Designing a nanobody against a DUF1929 domain-containing protein

An arginine stood out on one strand of the target, a DUF1929 domain-containing protein. It offered a binder a positive charge, a long side chain to lie against and a backbone available for hydrogen bonding.

Target sequence: MISVLNFVELENRVVSVTYRNLMVKAKVVLVDRASGTQLADPVTTITSPMPVGSLRIRLPASVKPGTYFLMALNGHGDHVAKSAEFEIA

Starting nanobody (VHH) sequence: EVQLVESGGGVVQPGGSLRLSCAASGFTISDYFMSWVRQAPGKGPEWVSAISLRRGRTYYADSVKGRFTISRDNSKNTLYLQMNSLRPEDTALYYCAKDQSSDNERDKPISSQGTLVTVSS

Backbone model:
Amino acid sequence: MISVLNFVELENRVVSVTYRNLMVKAKVVLVDRASGTQLADPVTTITSPMPVGSLRIRLPASVKPGTYFLMALNGHGDHVAKSAEFEIA
Amino acid sequence: EVQLVESGGGVVQPGGSLRLSCAASGFTISDYFMSWVRQAPGKGPEWVSAISLRRGRTYYADSVKGRFTISRDNSKNTLYLQMNSLRPEDTALYYCAKDQSSDNERDKPISSQGTLVTVSS
């Protein structure tokens, strides 16, 4: 089974994305494309037992302008899905 | 309270059409990423389609592109799935779902109970 983060969209500092094959408690983190630096705290955690769904994520105010993507981590901390890149202004 | 109630399922012949409706109460659908999900007998859930908040950009699984259309009517707070050119493999329980929000504990992901679509001759 392949985990997916797809159809990422940003509007008014809210990131929306669909997911497939992510387990409850899987973590979603924000990664700065240029530096490869991941924000310390996950921007959300999967709370539904359904292996499919969508997320609406309000970005922390501290996030600076730049190019980012989302990364999903399983319960073992493995990187299991990466979204397309998006621009934060 | 927050509720999603779907309707419009039924039995249809291959090549036929159905329109599913999903009426929302307790929240405004245009503020959320809303989706249709289906589950065929003996299979896991499959994401079908979604419509984004506010701007209404639409997304589809490859298996339904060109045949299904997601839409919403904000004045009725209702989500729709128009299904055309139906095939036996579209047979499934269809339900709508509201996104999970990171900024409101009460915005848990919520889905409807589902409506059965059966495509058979």

All structures and binding outcomes described here were computed predictions, not measurements. Residues are numbered sequentially along each chain, without an antibody numbering scheme.

That arginine was target Arg56. In the starting model, binder Asp31 and Tyr32 met it from the first binding loop, CDR1. The third loop, CDR3, ran alongside its strand, with binder Gln100 and Ser102 pairing backbone to backbone with the target. CDR2 reached target Glu9 and Glu11, while framework residues covered target Phe7, Thr18 and Met50 to Val52. Each variant was built on and compared with the parent, meaning the best design up to that point.

1. Tyr59Glu was predicted to be tolerated, faring about the same as the parent. The binder's tyrosine had rested against target Phe7 and hydrogen-bonded to target Glu9. The variant could not be placed reliably on the target, so the contacts did not explain why an acid was accepted so near another acid. The starting design remained the parent.

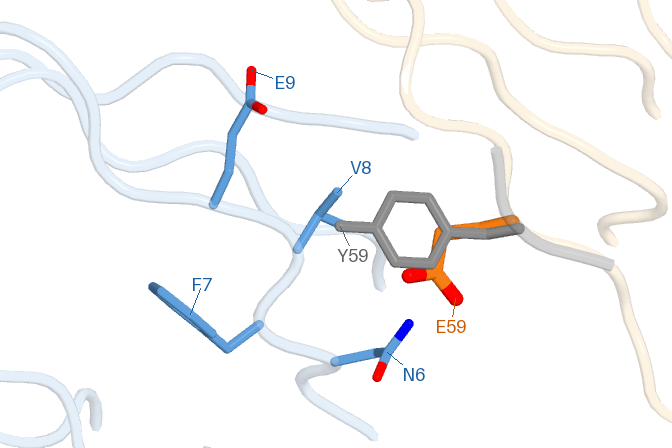
Tyr59Glu beside target Phe7 and Glu9, with the old side chain in gray, the new one in orange and target residues in blue. Here and below, any dashes link polar atoms that lie close in one sampled model; a bond that most other predictions lack is treated as absent in the text.

2. Ser102Trp reduced predicted binding and was dropped. The binder's serine had hydrogen-bonded to the backbone of target Arg56 and Arg58. No dependable arrangement emerged for the variant, but a bulky indole may have been hard to fit where the chains ran so close.

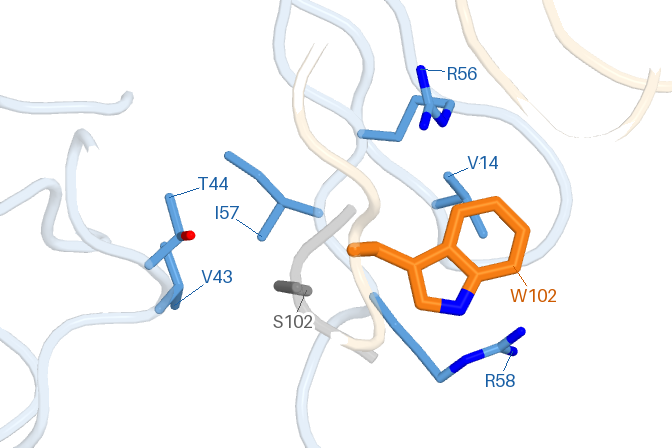
Ser102Trp with target Thr44, Arg56, Ile57 and Arg58.

3. Asp99Lys was expected to hurt and was not kept. The binder's aspartate had lain against target Ser54, Leu55 and Arg56. The lysine's placement was uncertain, although repulsion between its positive charge and that arginine was a reasonable inference.

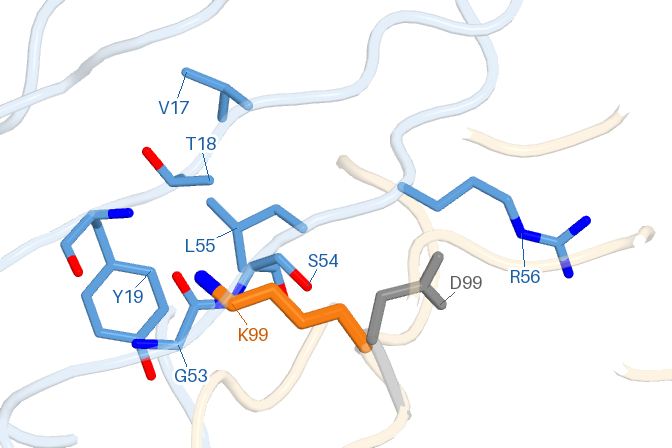
Asp99Lys, laid onto the parent's pose, with target Ser54, Leu55 and Arg56.

4. Asp31Glu left predicted binding essentially unchanged, and the parent stayed. Binder Asp31 had bonded to target Arg56 through its backbone, which a longer acid could in principle also do. The modelled complex was too uncertain to confirm this.

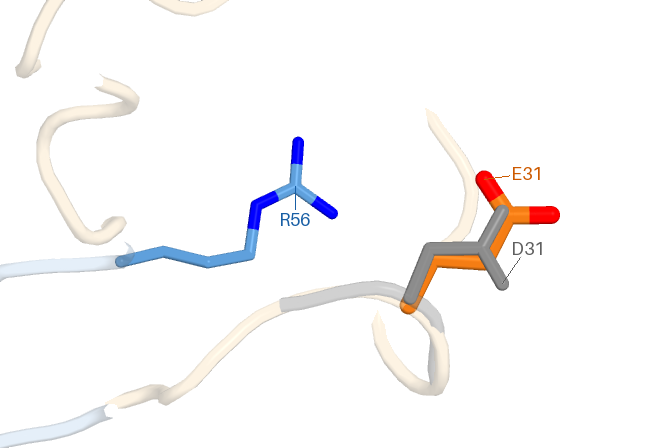
Asp31Glu next to target Arg56.

5. Asp31Arg, Arg55Lys and Asp99Thr were together predicted to be damaging, and none was retained. In the parent, both binder aspartates had contacted target Arg56, and binder Arg55 had formed a salt bridge with target Glu11. A more positive surface facing Arg56 might have been unfavorable, but with simultaneous mutations and no trustworthy structure, the cause stayed open.

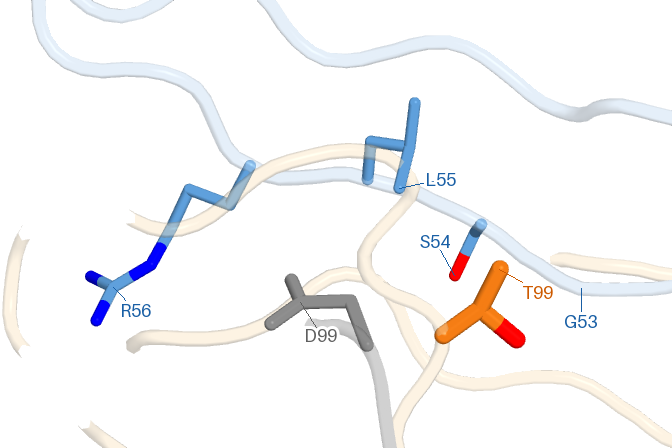
Asp99Thr, superimposed on the parent's pose, with target Gly53 to Arg56.

6. With Tyr32Gly, the modelled interface improved greatly. The binder's tyrosine had leaned on target Arg56, whereas glycine only grazed that residue and target Ser16. Binder Phe33 gained contact with target Glu9 and Val17 but lost its backbone hydrogen bond to target Ser54, and the bonds from binder Asp31 and Ser101 to Arg56 also disappeared. These contacts hardly explained so large a gain; perhaps removing the ring relieved crowding. This variant became the parent.

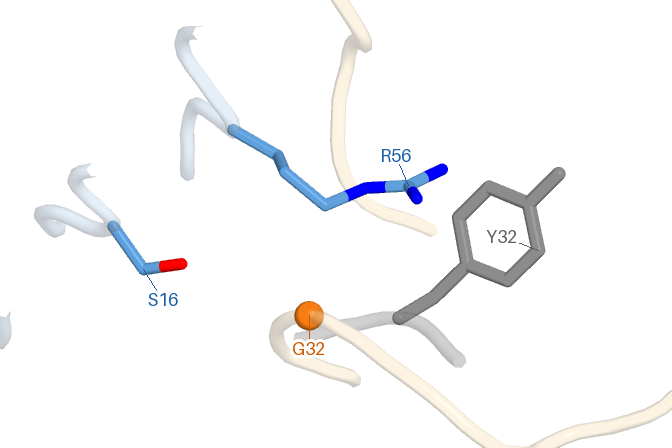
Tyr32Gly with target Ser16 and Arg56.

7. The Gln100Trp variant was predicted to bind far worse and was discarded. Binder Gln100 had hydrogen-bonded to target Thr44, Thr45 and Thr47, touched Leu55 and paired with the backbone of Ser54 and Arg56. The variant had no reliable binding geometry. An indole cannot reproduce the bonding pattern of an amide, and this loop apparently offered nothing in compensation.

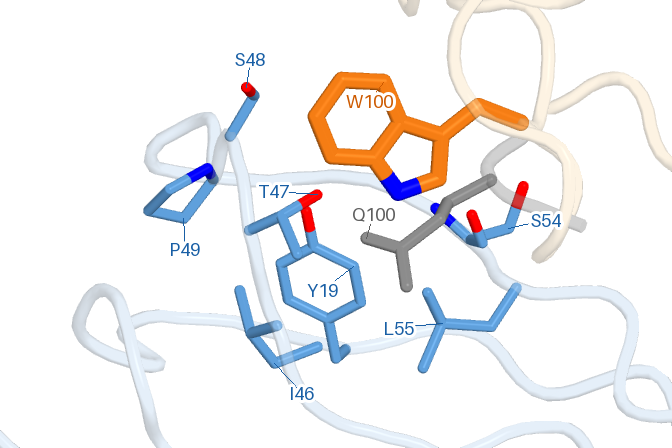
Gln100Trp among target Tyr19, Ile46, Thr47 and Leu55.

8. Ser102Pro sharply reduced predicted binding, so serine stayed. Proline lacks a backbone amide hydrogen and restricts the shape of a loop. In this parent, either property could have upset the pairing of binder residue 102 with target Arg56, though the prediction did not settle where the variant sat.

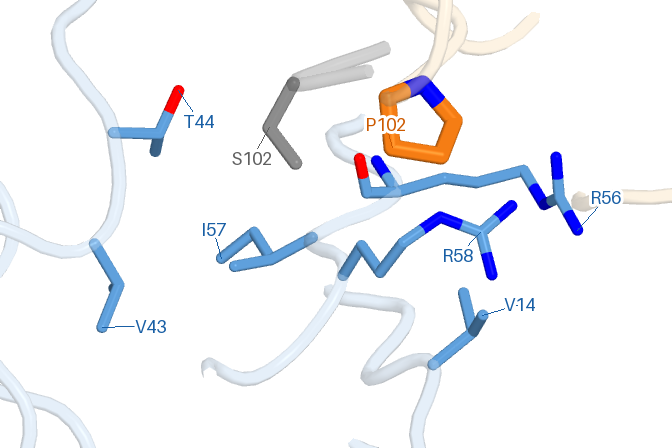
Ser102Pro near target Thr44, Arg56 and Arg58.

9. Ser52Asp was predicted to be severely damaging and was rejected. The binder's serine had hydrogen-bonded to target Glu9. Aspartate replaced a hydroxyl donor with a negative charge facing that carboxylate, making repulsion a likely cause, although no credible complex was available to show it.

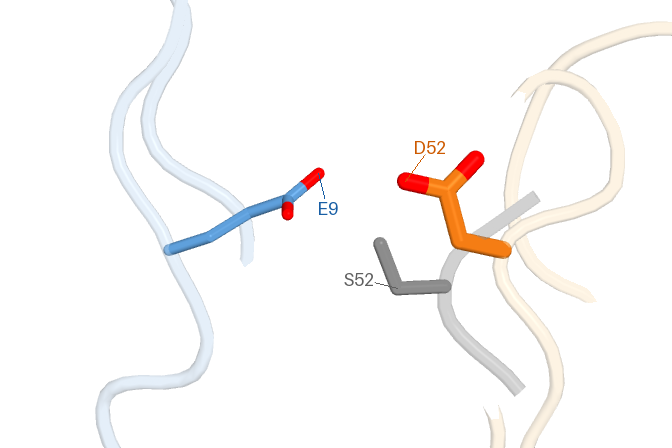
Ser52Asp and target Glu9.

10. Ser102Val was expected to hurt badly and was also set aside. The variant's position on the target was unresolved. Valine branches close to the backbone and has no hydroxyl, so it may have disturbed the serine's close approach to target Arg56 and Arg58. As single replacements, tryptophan, proline and valine had all fared worse than serine.

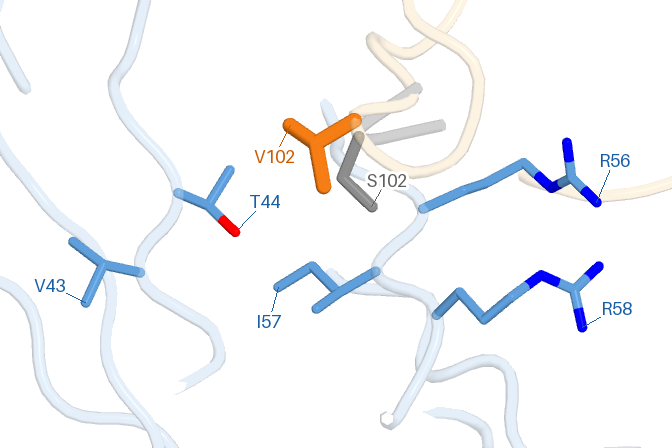
Ser102Val with target Val43, Thr44 and Arg56 to Arg58.

11. With Tyr59Phe, the modelled interface deteriorated, and tyrosine was retained. The binder's ring still met target Phe7, but without its hydroxyl it lost both the hydrogen bond and the packing with target Glu9. That loss plausibly mattered in this parent. Glutamate had been tolerated here in the starting design, however, so the tyrosine's bond could not be called a general requirement.

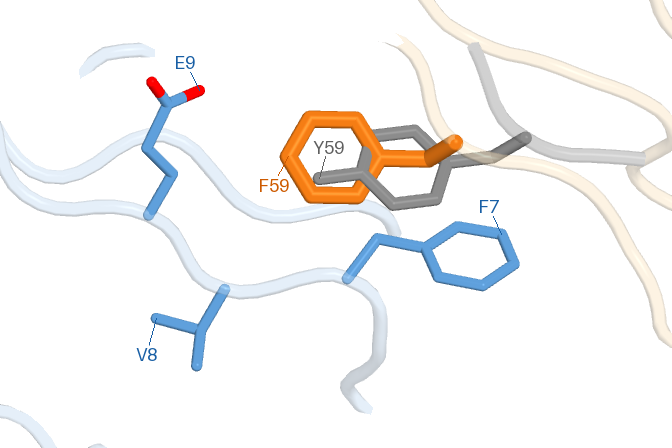
Tyr59Phe beside target Phe7, Val8 and Glu9.

12. Gly32Trp greatly reduced predicted binding and was not carried forward. The binder's glycine had made only faint contact with target Ser16 and Arg56. The tryptophan variant could not be positioned with confidence, but the outcome agreed with the gain on removing tyrosine: room for a large ring seemed limited.

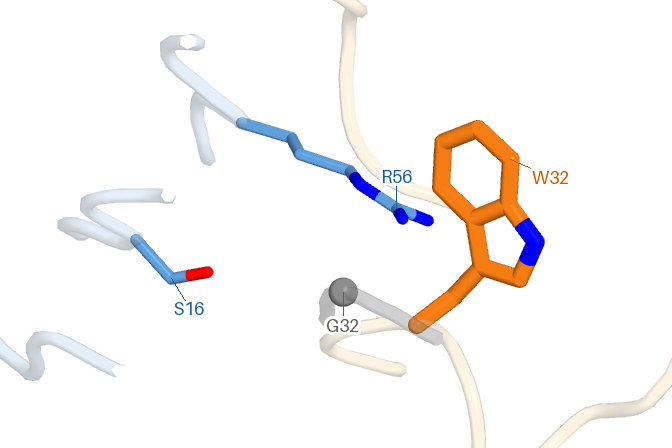
Gly32Trp with target Ser16 and Arg56.

13. The Asp99Val variant was predicted to bind worse, leaving the parent in place. Here the binder's aspartate had formed a salt bridge with target Arg56 and rested on target Ser54 and Leu55. Valine merely brushed Ser54 and Arg56. Binder Asp31 and Phe33 picked up contacts, while binder Pro45 lost target Met50. Taken with the lysine and threonine variants, this suggested a preference for negative charge at position 99.

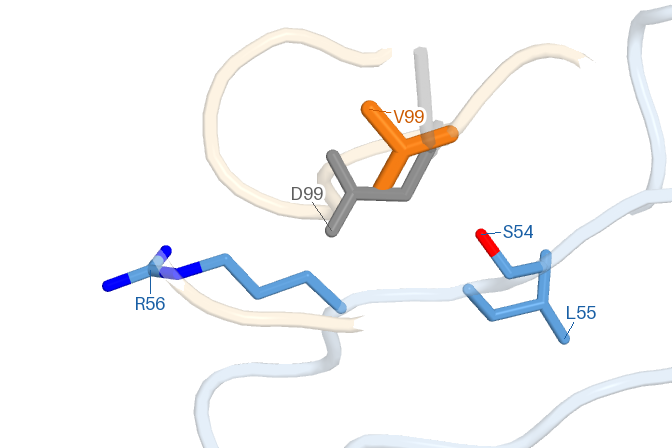
Asp99Val alongside target Ser54, Leu55 and Arg56.

14. Gly32His was predicted to be advantageous. Where glycine had scarcely reached target Arg56, histidine lay against it and formed a hydrogen bond. Binder Asp99 gained packing and Asp107 a salt bridge with the same arginine, while binder Phe33 recovered its backbone bond to target Ser54 and left Glu9. The imidazole was probably compact enough to fit where tyrosine and tryptophan had fared poorly, while adding a polar partner. His32 was carried forward.

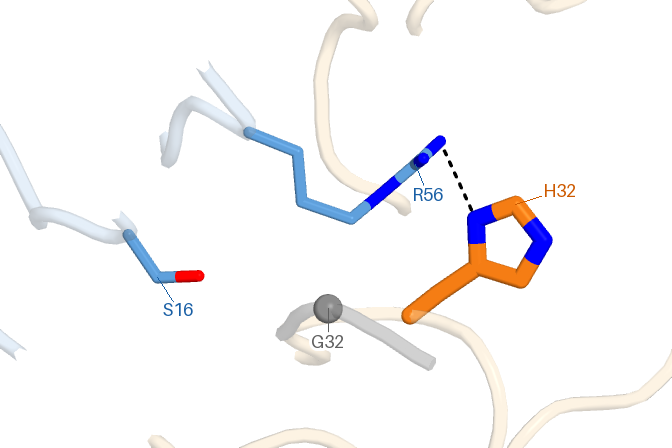
Gly32His with target Ser16 and Arg56.

15. Gln100Trp, now in the His32 parent, was again predicted to be severely damaging and was dropped. Tryptophan kept the backbone pairing with target Ser54 and Arg56, hydrogen-bonded to target Tyr19 and nestled among Ile46, Thr47, Ser48 and Leu55. However, the glutamine's bonds to the target threonines vanished, and binder Ser102 lost its backbone pairing with Arg56 while gaining a bond to target Thr44. The ring appeared to fit at the expense of the surrounding loop.

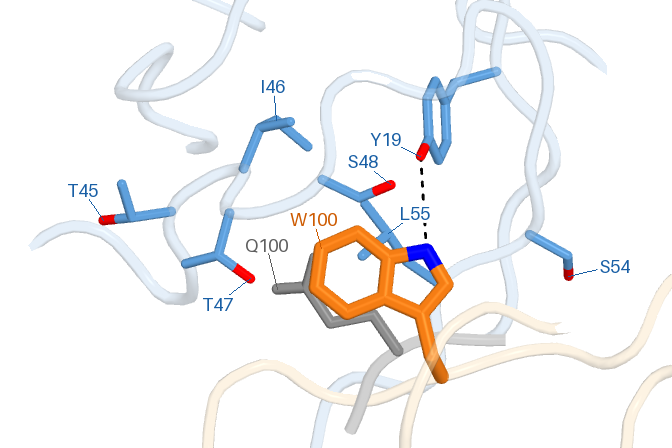
Gln100Trp among target Tyr19, Thr45 to Ser48 and Leu55.

16. Phe33Arg improved predicted binding. The binder's phenylalanine had covered target Ser16, Val17, Thr18 and Ser54. Arginine preserved most of that packing and added a salt bridge to target Glu9, along with hydrogen bonds to target Thr18 and the backbone of Phe7. A long side chain with a charged, hydrogen-donating tip seemed better matched to this largely polar patch. The variant became the parent.

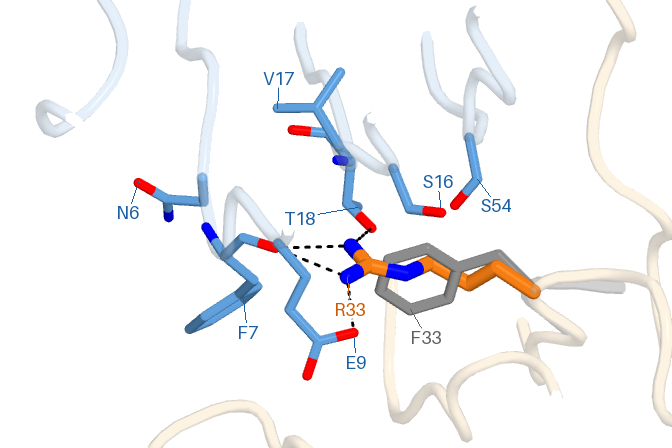
Phe33Arg with target Phe7, Glu9, Ser16, Thr18 and Ser54.

17. With Arg33Leu, Arg54Ser and Gln100Phe combined, the modelled interface deteriorated severely, and the parent was kept. Binder Leu33 touched only target Ser54, giving up the arginine's polar network. Binder Phe100 retained the backbone pairing and met target Tyr19, Ile46 and Leu55, but made no bonds to the threonines. The new serine at binder position 54 bonded to target Glu11, which its predecessor had hardly reached. The polar losses probably outweighed this gain, though their shares could not be separated.

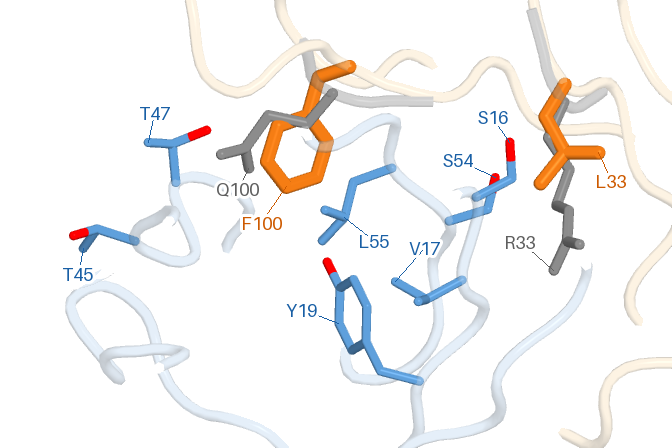
Gln100Phe and Arg33Leu with target Ser16, Tyr19, Thr47, Ser54 and Leu55.

18. Asp31Glu, Arg57His and Ser101Trp were jointly expected to hurt and were not adopted. Binder residue 31 lost its backbone bond to target Arg56, and binder His57 only skimmed target Glu9, against which the arginine had rested. Binder Trp101 traded a hydrogen bond to Arg56 for packing against target Val14, Arg56 and Arg58. Binder Arg33 also lost contacts, including its bond to target Thr18, while the framework gained others. This suggested a broader shift that could not be assigned to one mutation.

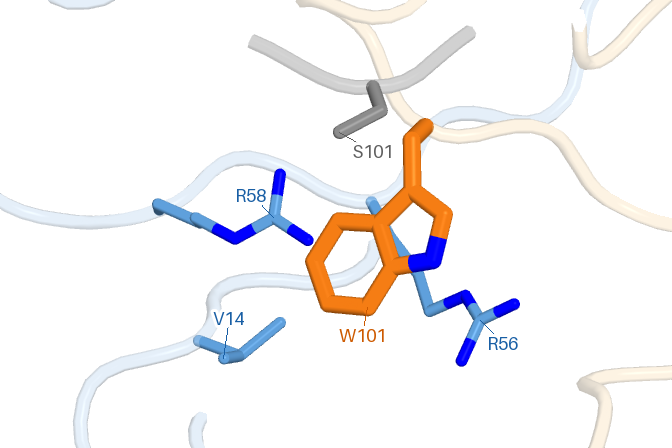
Ser101Trp beside target Val14, Arg56 and Arg58.

19. The variant combining Gln100Trp, Ser101Asp and Ser102Pro was predicted to bind better, and all three mutations were kept. Binder Trp100 gave up the threonine bonds but hydrogen-bonded to target Tyr19, lay against Ser48 and Leu55, and maintained the backbone pairing. Binder Asp101 rested on target Arg56 in place of the serine's hydrogen bond. Binder Pro102 exchanged bonds to the target backbone for nonpolar contact with target Ile46 and Leu55, and binder Asp103 gained a bond to target Thr44. Tryptophan and proline had each been very damaging alone in earlier parents, so the residues probably cooperated in a different loop arrangement. The part played by Asp101 was never isolated.

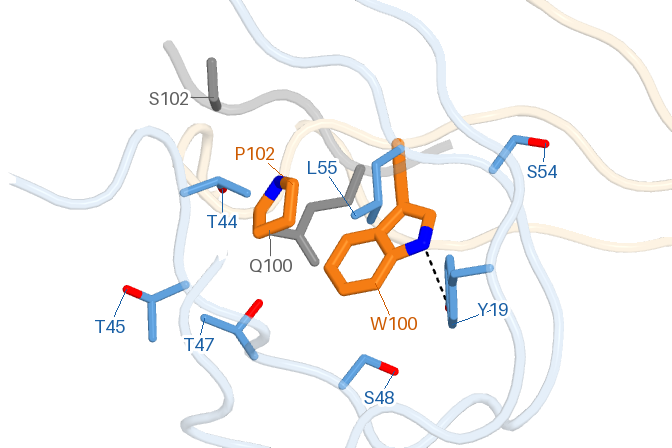
Gln100Trp and Ser102Pro with target Tyr19, Thr44, Ser48 and Leu55.

This last variant was the best overall and was predicted to bind far better than the starting nanobody. It differed from the start by Tyr32His, Phe33Arg, Gln100Trp, Ser101Asp and Ser102Pro, and its interface was modelled with confidence.

Final sequence: EVQLVESGGGVVQPGGSLRLSCAASGFTISDHRMSWVRQAPGKGPEWVSAISLRRGRTYYADSVKGRFTISRDNSKNTLYLQMNSLRPEDTALYYCAKDWDPDNERDKPISSQGTLVTVSS

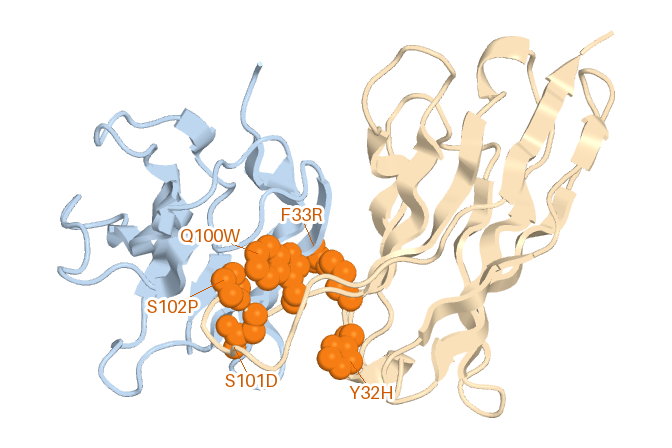
The final complex, with the target in pale blue, the binder in pale orange and side chains that differ from the start as orange spheres.

The predictions favored a binder that paired its CDR3 backbone with target Ser54 and Arg56 and surrounded that arginine with compact polar or acidic side chains. Aspartate was preferred at binder position 99, where it supplied a salt bridge. At position 32, histidine did best, followed by glycine, while the larger tyrosine and tryptophan fared poorly.

Around target Glu9, the predictions favored positive charge and hydrogen-bond donors, notably arginine over phenylalanine at binder position 33 and tyrosine over phenylalanine at 59. Binder Val37, Pro45, Trp47 and Pro109 provided nonpolar packing in the final model, although alternatives were never tested.

At binder positions 100 to 102, the predictions favored a matched set. Glutamine followed by two serines supported a hydrogen-bonded arrangement, and tryptophan, aspartate and proline together did better, reaching target Tyr19, Ile46 and Leu55. The changes to avoid, according to the predictions, were introducing that tryptophan or proline alone, placing tryptophan or valine alone at 102, putting an acid at 52 opposite target Glu9, removing the acid at 99 and filling position 32 with a large ring.